Fitting a minibinder to a CDI immunity protein

This site poses a problem of mixed chemistry: acidic and basic side chains lie among aromatic rings, small nonpolar groups and exposed backbone. A binder has to cover the nonpolar surface while accommodating the polar groups beside it. The target is a CDI immunity protein domain-containing protein from Bacillales, and the binder is a helical protein of 68 residues. All structures here are computed, and each outcome reflects a prediction about the interface rather than a measured affinity.

Target sequence: MEDKERKLIKYFYHHMGDSNFLRILKSYAKGEGYGTEYARFLFADYYEEWEEDYFGKEGIAYYFDRPAVEEDEEIILDYPTFFRYLKEDCLGYLEKYPQDQSEVEVQLERIKKRFNIQEL

Starting binder: MTYRERRILKLLRIALIFPGNDELLRAIERYATETDEAREAREAAELQRFRAWLESPEGIAASSASSS

Predicted structure:
Amino acid sequence: MEDKERKLIKYFYHHMGDSNFLRILKSYAKGEGYGTEYARFLFADYYEEWEEDYFGKEGIAYYFDRPAVEEDEEIILDYPTFFRYLKEDCLGYLEKYPQDQSEVEVQLERIKKRFNIQEL
Amino acid sequence: MTYRERRILKLLRIALIFPGNDELLRAIERYATETDEAREAREAAELQRFRAWLESPEGIAASSASSS
């Protein structure tokens, strides 16, 4: 379960491409969704409780459509898991683009504060 | 409803979520105007890119990233 989940989240950044990575961080920090024709994410506050796709009051959902994946997929993360994966993926991005370190750090702090994320 | 019609409807719904995303508008136009043969080839290429990623060093490493 977590192996497939983590794999698809890494694939999300691969699918979006490096040129979108900082835009994605800015969207996370604003609490706003973003995506392409085949993949997207939405935060829980986008949905009302009566909507079919409502998944709770907190969290982030990633959606992947065939043919970008084998079958349509949905991954819902709580904020601590989301942030743990995000820090890992930011390290990978910064290996390729170390010049973006300051912006990545600013956005990570904004994201942590927005979602009240407790690190241990 | 045909596959093309389902895709266009879905993309219209997504475009309402992300207003001003011109990529979504271009995708809608492409589904509406391309031939079935061109669409099938493009979608097959997209799926092949995913399958290739799964076998790449990055994709293999992603499978082992969990806690174990």
């Amino acid at each position: 379960m977590e192996d497939k989940e983590r794999k698809l989240i890494k694939y999300f950044y691969h699918h979006m491409g490096d040129s979108n990575f900082l835009r994605i961080l800015k969207s996370y920090a604003k609490g706003e969704g973003y995506g392409t024709e085949y993949a997207r994410f939405l935060f829980a506050d986008y949905y009302e409780e009566w909507e079919e796709d409502y998944f709770g009051k907190e969290g982030i959902a990633y959606y992947f459509d065939r043919p970008a994946v084998e079958e349509d997929e949905e991954i819902i993360l709580d904020y601590p898991t989301f942030f743990r994966y995000l820090k890992e993926d930011c390290l990978g991005y910064l290996e390729k683009y170390p010049q973006d370190q300051s912006e990545v750090e600013v956005q990570l702090e904004r994201i942590k504060k927005r979602f009240n994320i407790q690190e241990l | 409803m045909t596959y093309r019609e389902r895709r266009i409807l879905k993309l219209l719904r997504i475009a309402l979520i992300f207003p001003g995303n011109d990529e979504l508008l271009r995708a809608i136009e492409r589904y509406a105007t391309e031939t079935d043969e061109a669409r099938e080839a493009r979608e097959a290429a997209e799926l092949q890119r995913f399958r290739a990623w799964l076998e790449s060093p990055e994709g293999i490493a992603a499978s082992s990233a969990s806690s174990s």

Replacements always refer to the binder. Each design is built on, and compared with, the best so far, called the current lead.

Introduced into the starting binder, R51Y+S66A is a predicted improvement for binding. In helix 3, Tyr51 trades arginine's salt bridge with target Glu70 for a hydrogen bond and packing against that residue. In helix 4, Ala66 gives up serine's hydrogen bond to target Asp3 but rests against both Asp3 and Arg6. Added packing may outweigh the polar losses, though neither replacement is tested alone. This becomes the current lead.

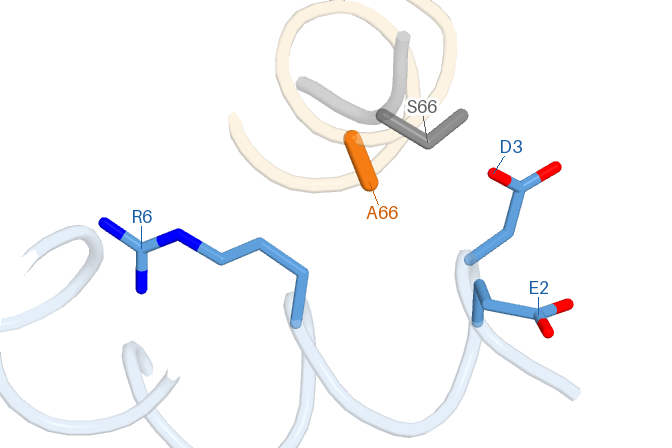
S66A beside target Glu2, Asp3 and Arg6, with the old side chain gray, the new one orange and target residues blue. Here and below, any dashes link polar atoms that lie close in one sampled model; some don't hold up in repeat predictions, and the text doesn't count them.

The predicted effect of R7Q+R13K+E46N+W53F on target engagement is a large reduction. Gln7 loses the salt bridge to target Asp65, Asn46 no longer reaches target Ala68, and Phe53, smaller than tryptophan, loses target Lys7. Lys13 only grazes the target. Any of these losses could contribute.

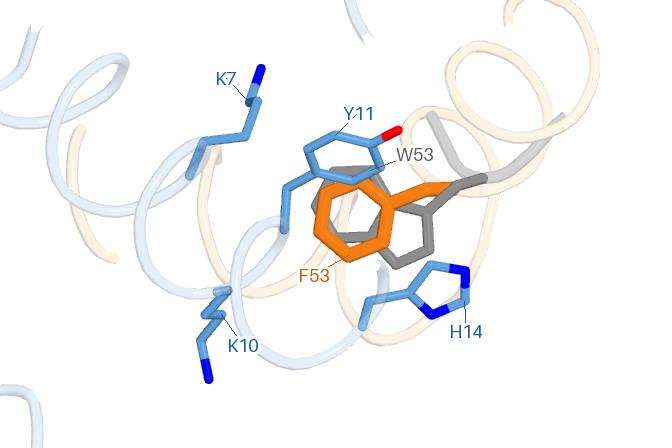
W53F with target Lys7, Lys10, Tyr11 and His14.

L11V+A27S, applied to the current lead, is expected to yield a much looser binder. Both positions face target Glu37. Val11 still packs there and Ser27 adds a hydrogen bond, but binder Glu23 loses its hold on target Thr36 and the Glu37 backbone. A new hydrogen bond need not pay off, since both partners must first shed water.

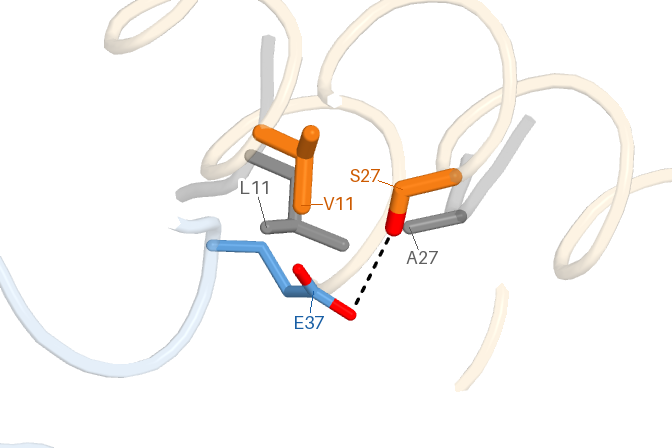
A27S and L11V around target Glu37.

For the A27S+L54V variant, the predicted strength of binding shrinks sharply. Ser27 again bonds to target Glu37, binder Glu23 again lets go, and binder Asn21 loses its bond to the target Gly35 backbone. The shorter Val54 hardly reaches target Lys7. The repetition casts suspicion on serine at 27 without isolating it.

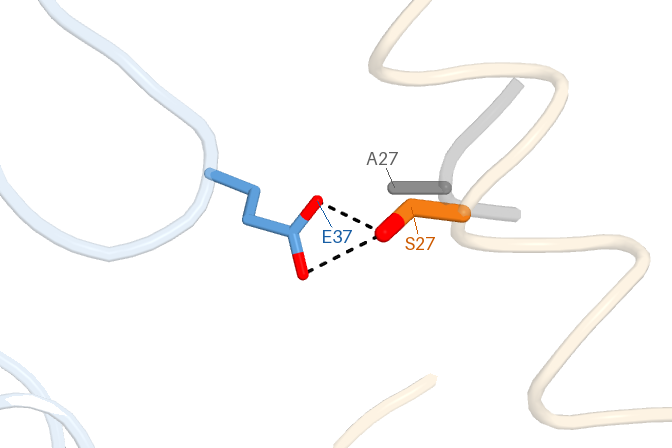
A27S beside target Glu37.

The combination I17L+N21D+Y31E+A66S is predicted to reduce affinity. Leu17 keeps isoleucine's contacts with target Leu42 and Tyr46, and Ser66 restores the bond to target Asp3. However, Asp21 lacks the amide that can donate a hydrogen bond to the target Gly35 backbone. Glu31 gives up a bond to target Tyr38 and brings negative charge near target Glu37, a plausible source of repulsion.

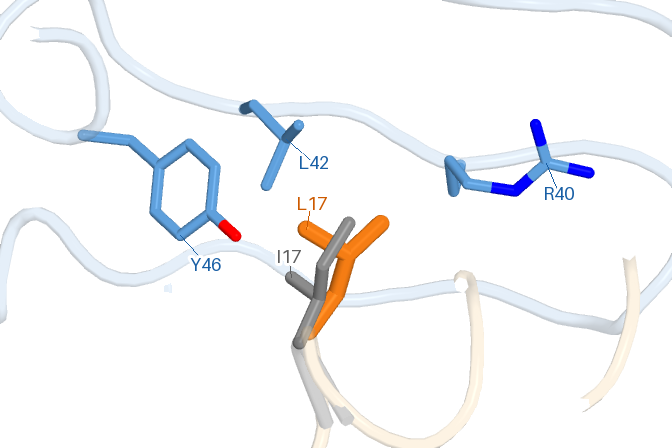
I17L with target Arg40, Leu42 and Tyr46.

Introduced into the current lead, R30E+E46Y+L47F+S63F is a major predicted setback. The model cannot place this binder reliably, so its new contacts are unknown. The design reverses a charge that pairs with target Glu37 and puts bulky rings where Glu46 and Leu47 meet the target's Pro67 loop; repulsion and crowding are both possible.

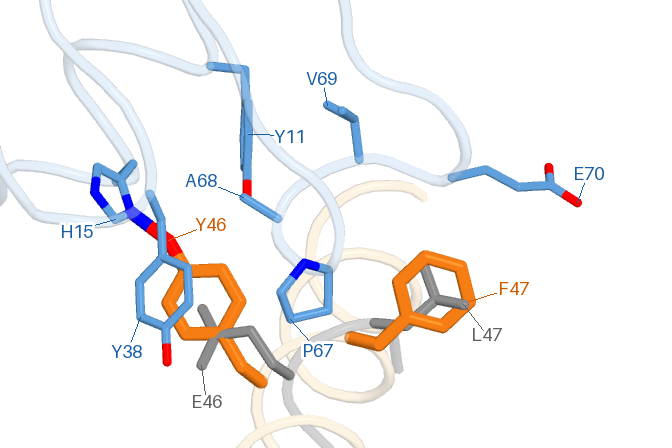
E46Y and L47F with target Tyr11, His15, Tyr38 and Pro67 through Glu70.

With E23D+F50L, modelled target engagement is reduced. Asp23, one carbon shorter than glutamate, makes no lasting contact with the target. Leu50 keeps target Tyr11 and Val69 but loses Ala68 and Glu70, suggesting that a flat ring covers this patch better.

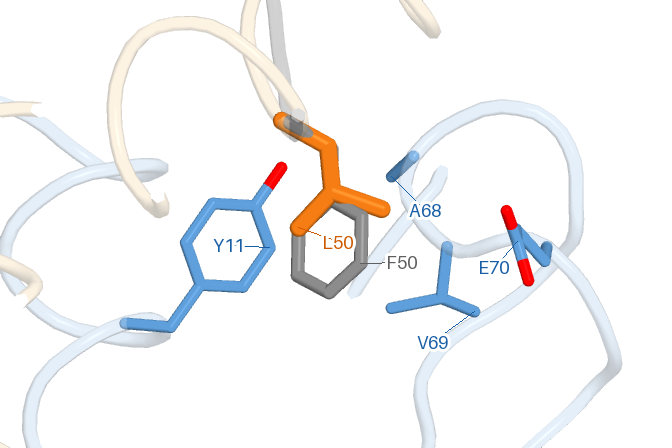
F50L with target Tyr11, Ala68, Val69 and Glu70.

Applying L24A+F50Y yields a binder predicted to be much looser. Ala24 cannot reach target Thr36 as leucine does, while Tyr50 keeps the ring's contacts except for target Glu70. Binder Asn21 and Tyr31 also lose their hydrogen bonds to the target. Removing bulk from helix 2 may unsettle this region, but the two effects cannot be separated here.

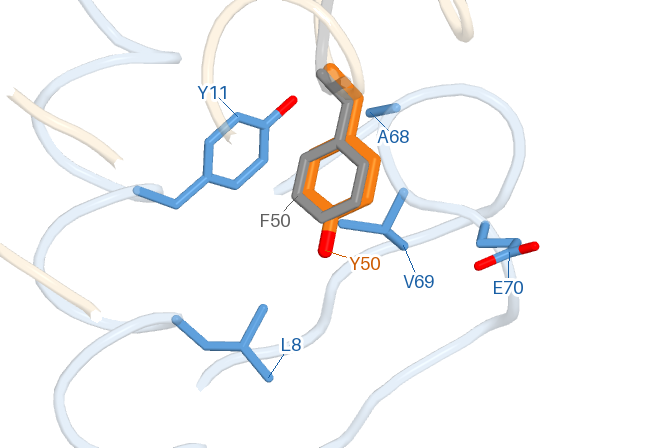
F50Y with target Leu8, Tyr11, Ala68, Val69 and Glu70.

For D22E+L24I, the computed strength of binding grows. Position 22 has no stable target contact before or after, and Ile24 merely brushes target Thr36 and Glu37, where leucine packs on Thr36. The contacts do not explain the gain. Both replacements are carried into the new current lead.

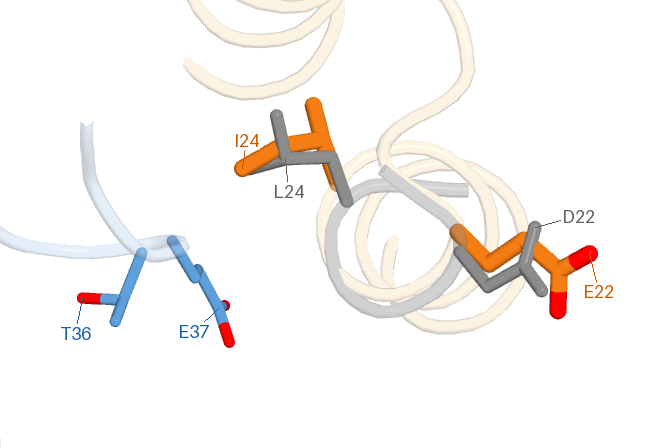
L24I and D22E near target Thr36 and Glu37.

The pair E23Y+F50Y is predicted to be roughly neutral for affinity. Tyr23 stays against target Thr36 and exchanges a bond to the Glu37 backbone for one to target Asn20, also removing a negative charge near Glu37. Tyr50 touches the same residues as phenylalanine does in this lead, while binder Arg7 loses its salt bridge to target Asp65. Gains and losses may cancel, and the current lead stands.

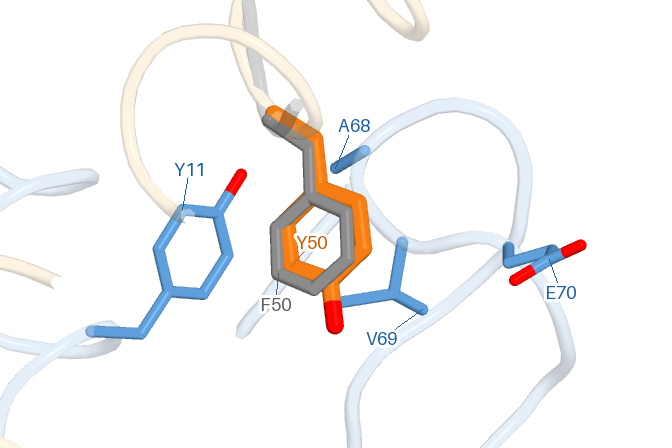
F50Y against target Tyr11, Ala68, Val69 and Glu70.

Introducing E46V+L47V brings a large predicted setback for binding. Val46 keeps glutamate's packing partners, but Val47 loses the backbone hydrogen bond to target Pro67 and the contact with Glu70. Binder Leu54 also leaves target Lys7. Valine branches close to the backbone and is a poor helix former, so adjacent valines may disturb helix 3.

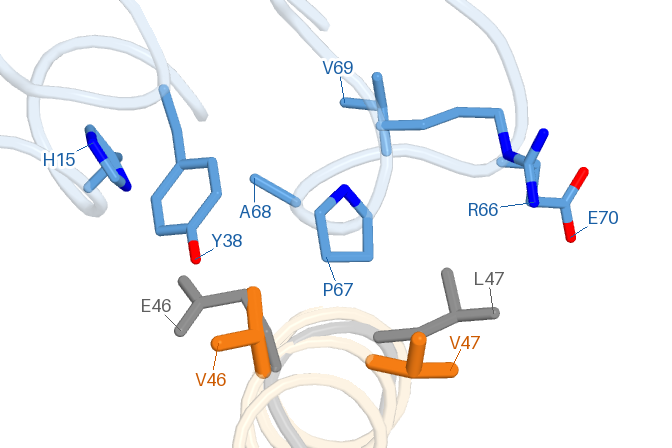
E46V and L47V with target His15, Tyr38 and Arg66 through Glu70.

The effect of I14L+F50W+Y51R+A66S on computed target engagement is a steep decline. Leu14 still lies on target Arg40, and Trp50 extends its reach to target Leu8 and Glu70. Arg51 regains the Glu70 salt bridge but approaches the like charge of target Arg66, while Ser66 scarcely meets target Asp3. Binder Lys10 loses its salt bridge to target Asp72. Wider contact at one position does not guarantee a better interface.

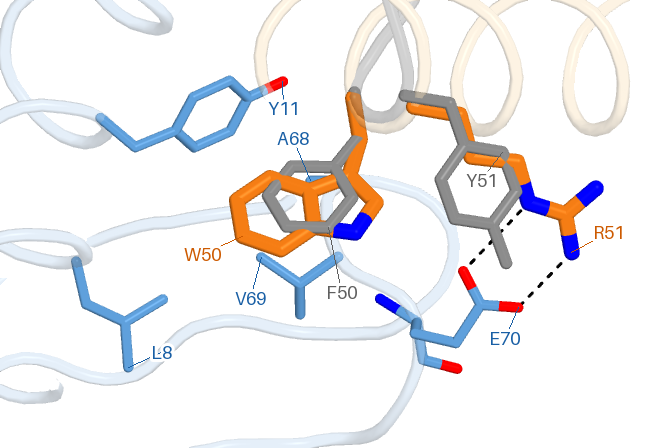
F50W and Y51R with target Leu8, Tyr11, Ala68, Val69 and Glu70.

N21G+E23L, applied to the current lead, gives a far looser binder in the prediction. Gly21 has no side chain to bond with the target Gly35 backbone, and Leu23 moves to target Tyr34, abandoning Thr36 and the Glu37 backbone. Binder Lys10 also parts from target Asp65 and Asp72. Lost polar anchors and a more flexible loop are plausible causes.

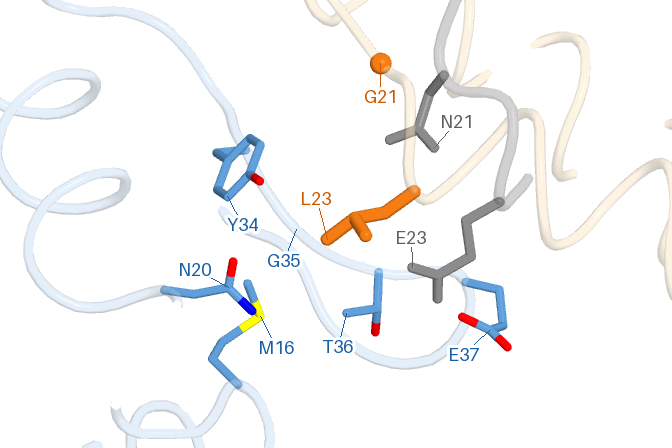
E23L and N21G with target Met16, Asn20 and Tyr34 through Glu37.

For the I17T+L47M variant, the expected strength of binding falls greatly. Thr17 keeps target Leu42 and Tyr46 and adds a hydrogen bond to the latter. Met47 keeps the backbone bond to target Pro67 and spreads farther along that loop. Yet binder Glu23 and Tyr31 lose their hydrogen bonds to the target, and polar threonine may suit its largely nonpolar patch poorly.

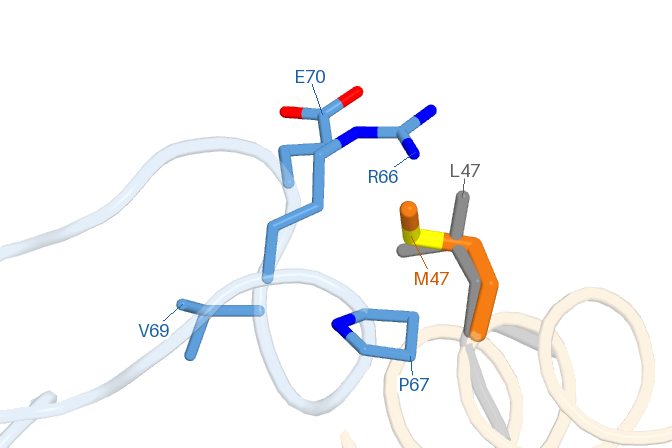
L47M with target Arg66, Pro67, Val69 and Glu70.

The combination E23Y+R30Q+R39M+F50Y is predicted to enhance affinity. Tyr23 again bonds to target Asn20, and Tyr50 again covers target Tyr11, Ala68 and Val69. Because those two replacements were about neutral in this same lead, the difference lies with R30Q+R39M. Contacts do not explain it: Gln30 gives up a salt bridge with target Glu37, and position 39 has no steady target contact either way. This becomes the current lead.

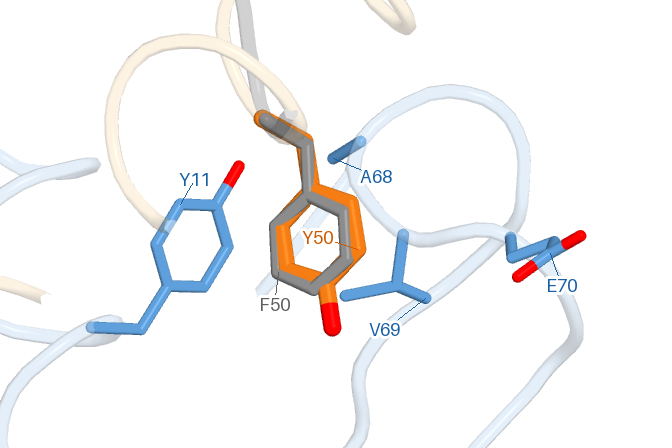
F50Y beside target Tyr11, Ala68, Val69 and Glu70.

Introduced into that lead, N21D+Y23E+Y50F+A66S is a predicted setback. Asp21 again loses the bond to target Gly35, and Glu23 gives up target Asn20 and Thr36 while returning negative charge near Glu37. Phe50 keeps the same partners, and Ser66 loses target Arg6. The added acids are plausible, though unproven, causes.

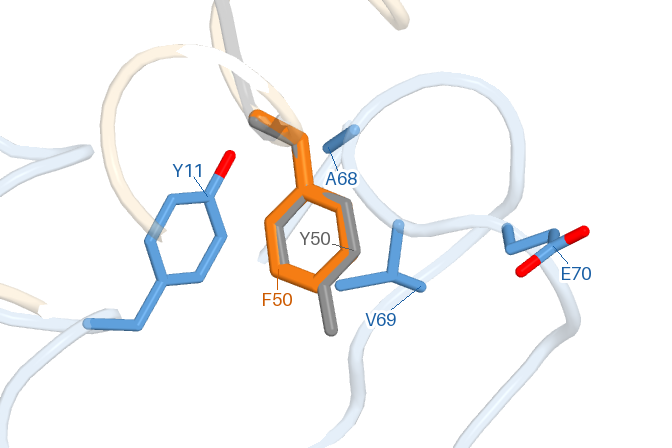
Y50F with target Tyr11, Ala68, Val69 and Glu70.

The best design overall therefore carries D22E+E23Y+L24I+R30Q+R39M+F50Y+R51Y+S66A. It is predicted to bind far better than the starting binder, with a confidently modelled interface.

Final binder: MTYRERRILKLLRIALIFPGNEYILRAIEQYATETDEAMEAREAAELQRYYAWLESPEGIAASSAASS

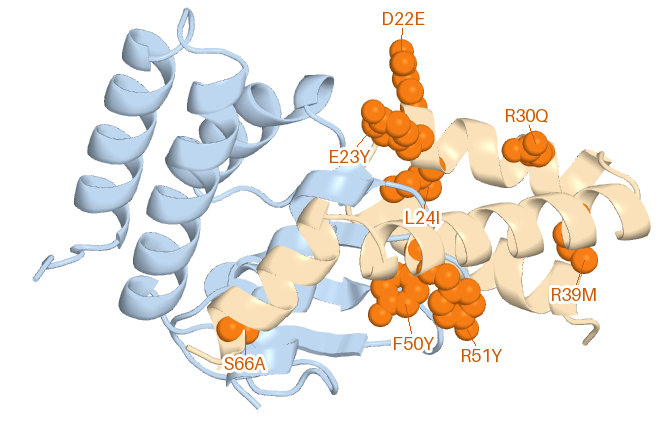
The whole final complex, with the target pale blue, the binder pale orange and side chains that differ from the start as orange spheres.

The predictions favor a binder that combines nonpolar packing with well-placed polar anchors, although grouped replacements leave individual preferences tentative. Binder Ile14, Ile17 and Phe18 supply nonpolar cover around target Arg40 and Leu42. Along target Gly35 to Tyr38, the favored set is an amide at binder position 21, tyrosines at 23 and 31, leucine at 11 and alanine at 27. Binder Lys10 supplies positive charge for target Asp65 and Asp72.

Against the target's Pro67 loop, the predictions favor binder Glu46 and Leu47, with its backbone hydrogen bond, then phenylalanine or tyrosine at 50 and tyrosine at 51. The target's first helix is best met by the broad ring of binder Trp53, with Leu54 and a small nonpolar Ala66. The changes to avoid are added acids near target Gly35 and Glu37, serine at binder position 27, shortened packing side chains, and paired valines or bulky rings at 46 and 47. An extra hydrogen bond or salt bridge is not enough to predict tighter binding to this target.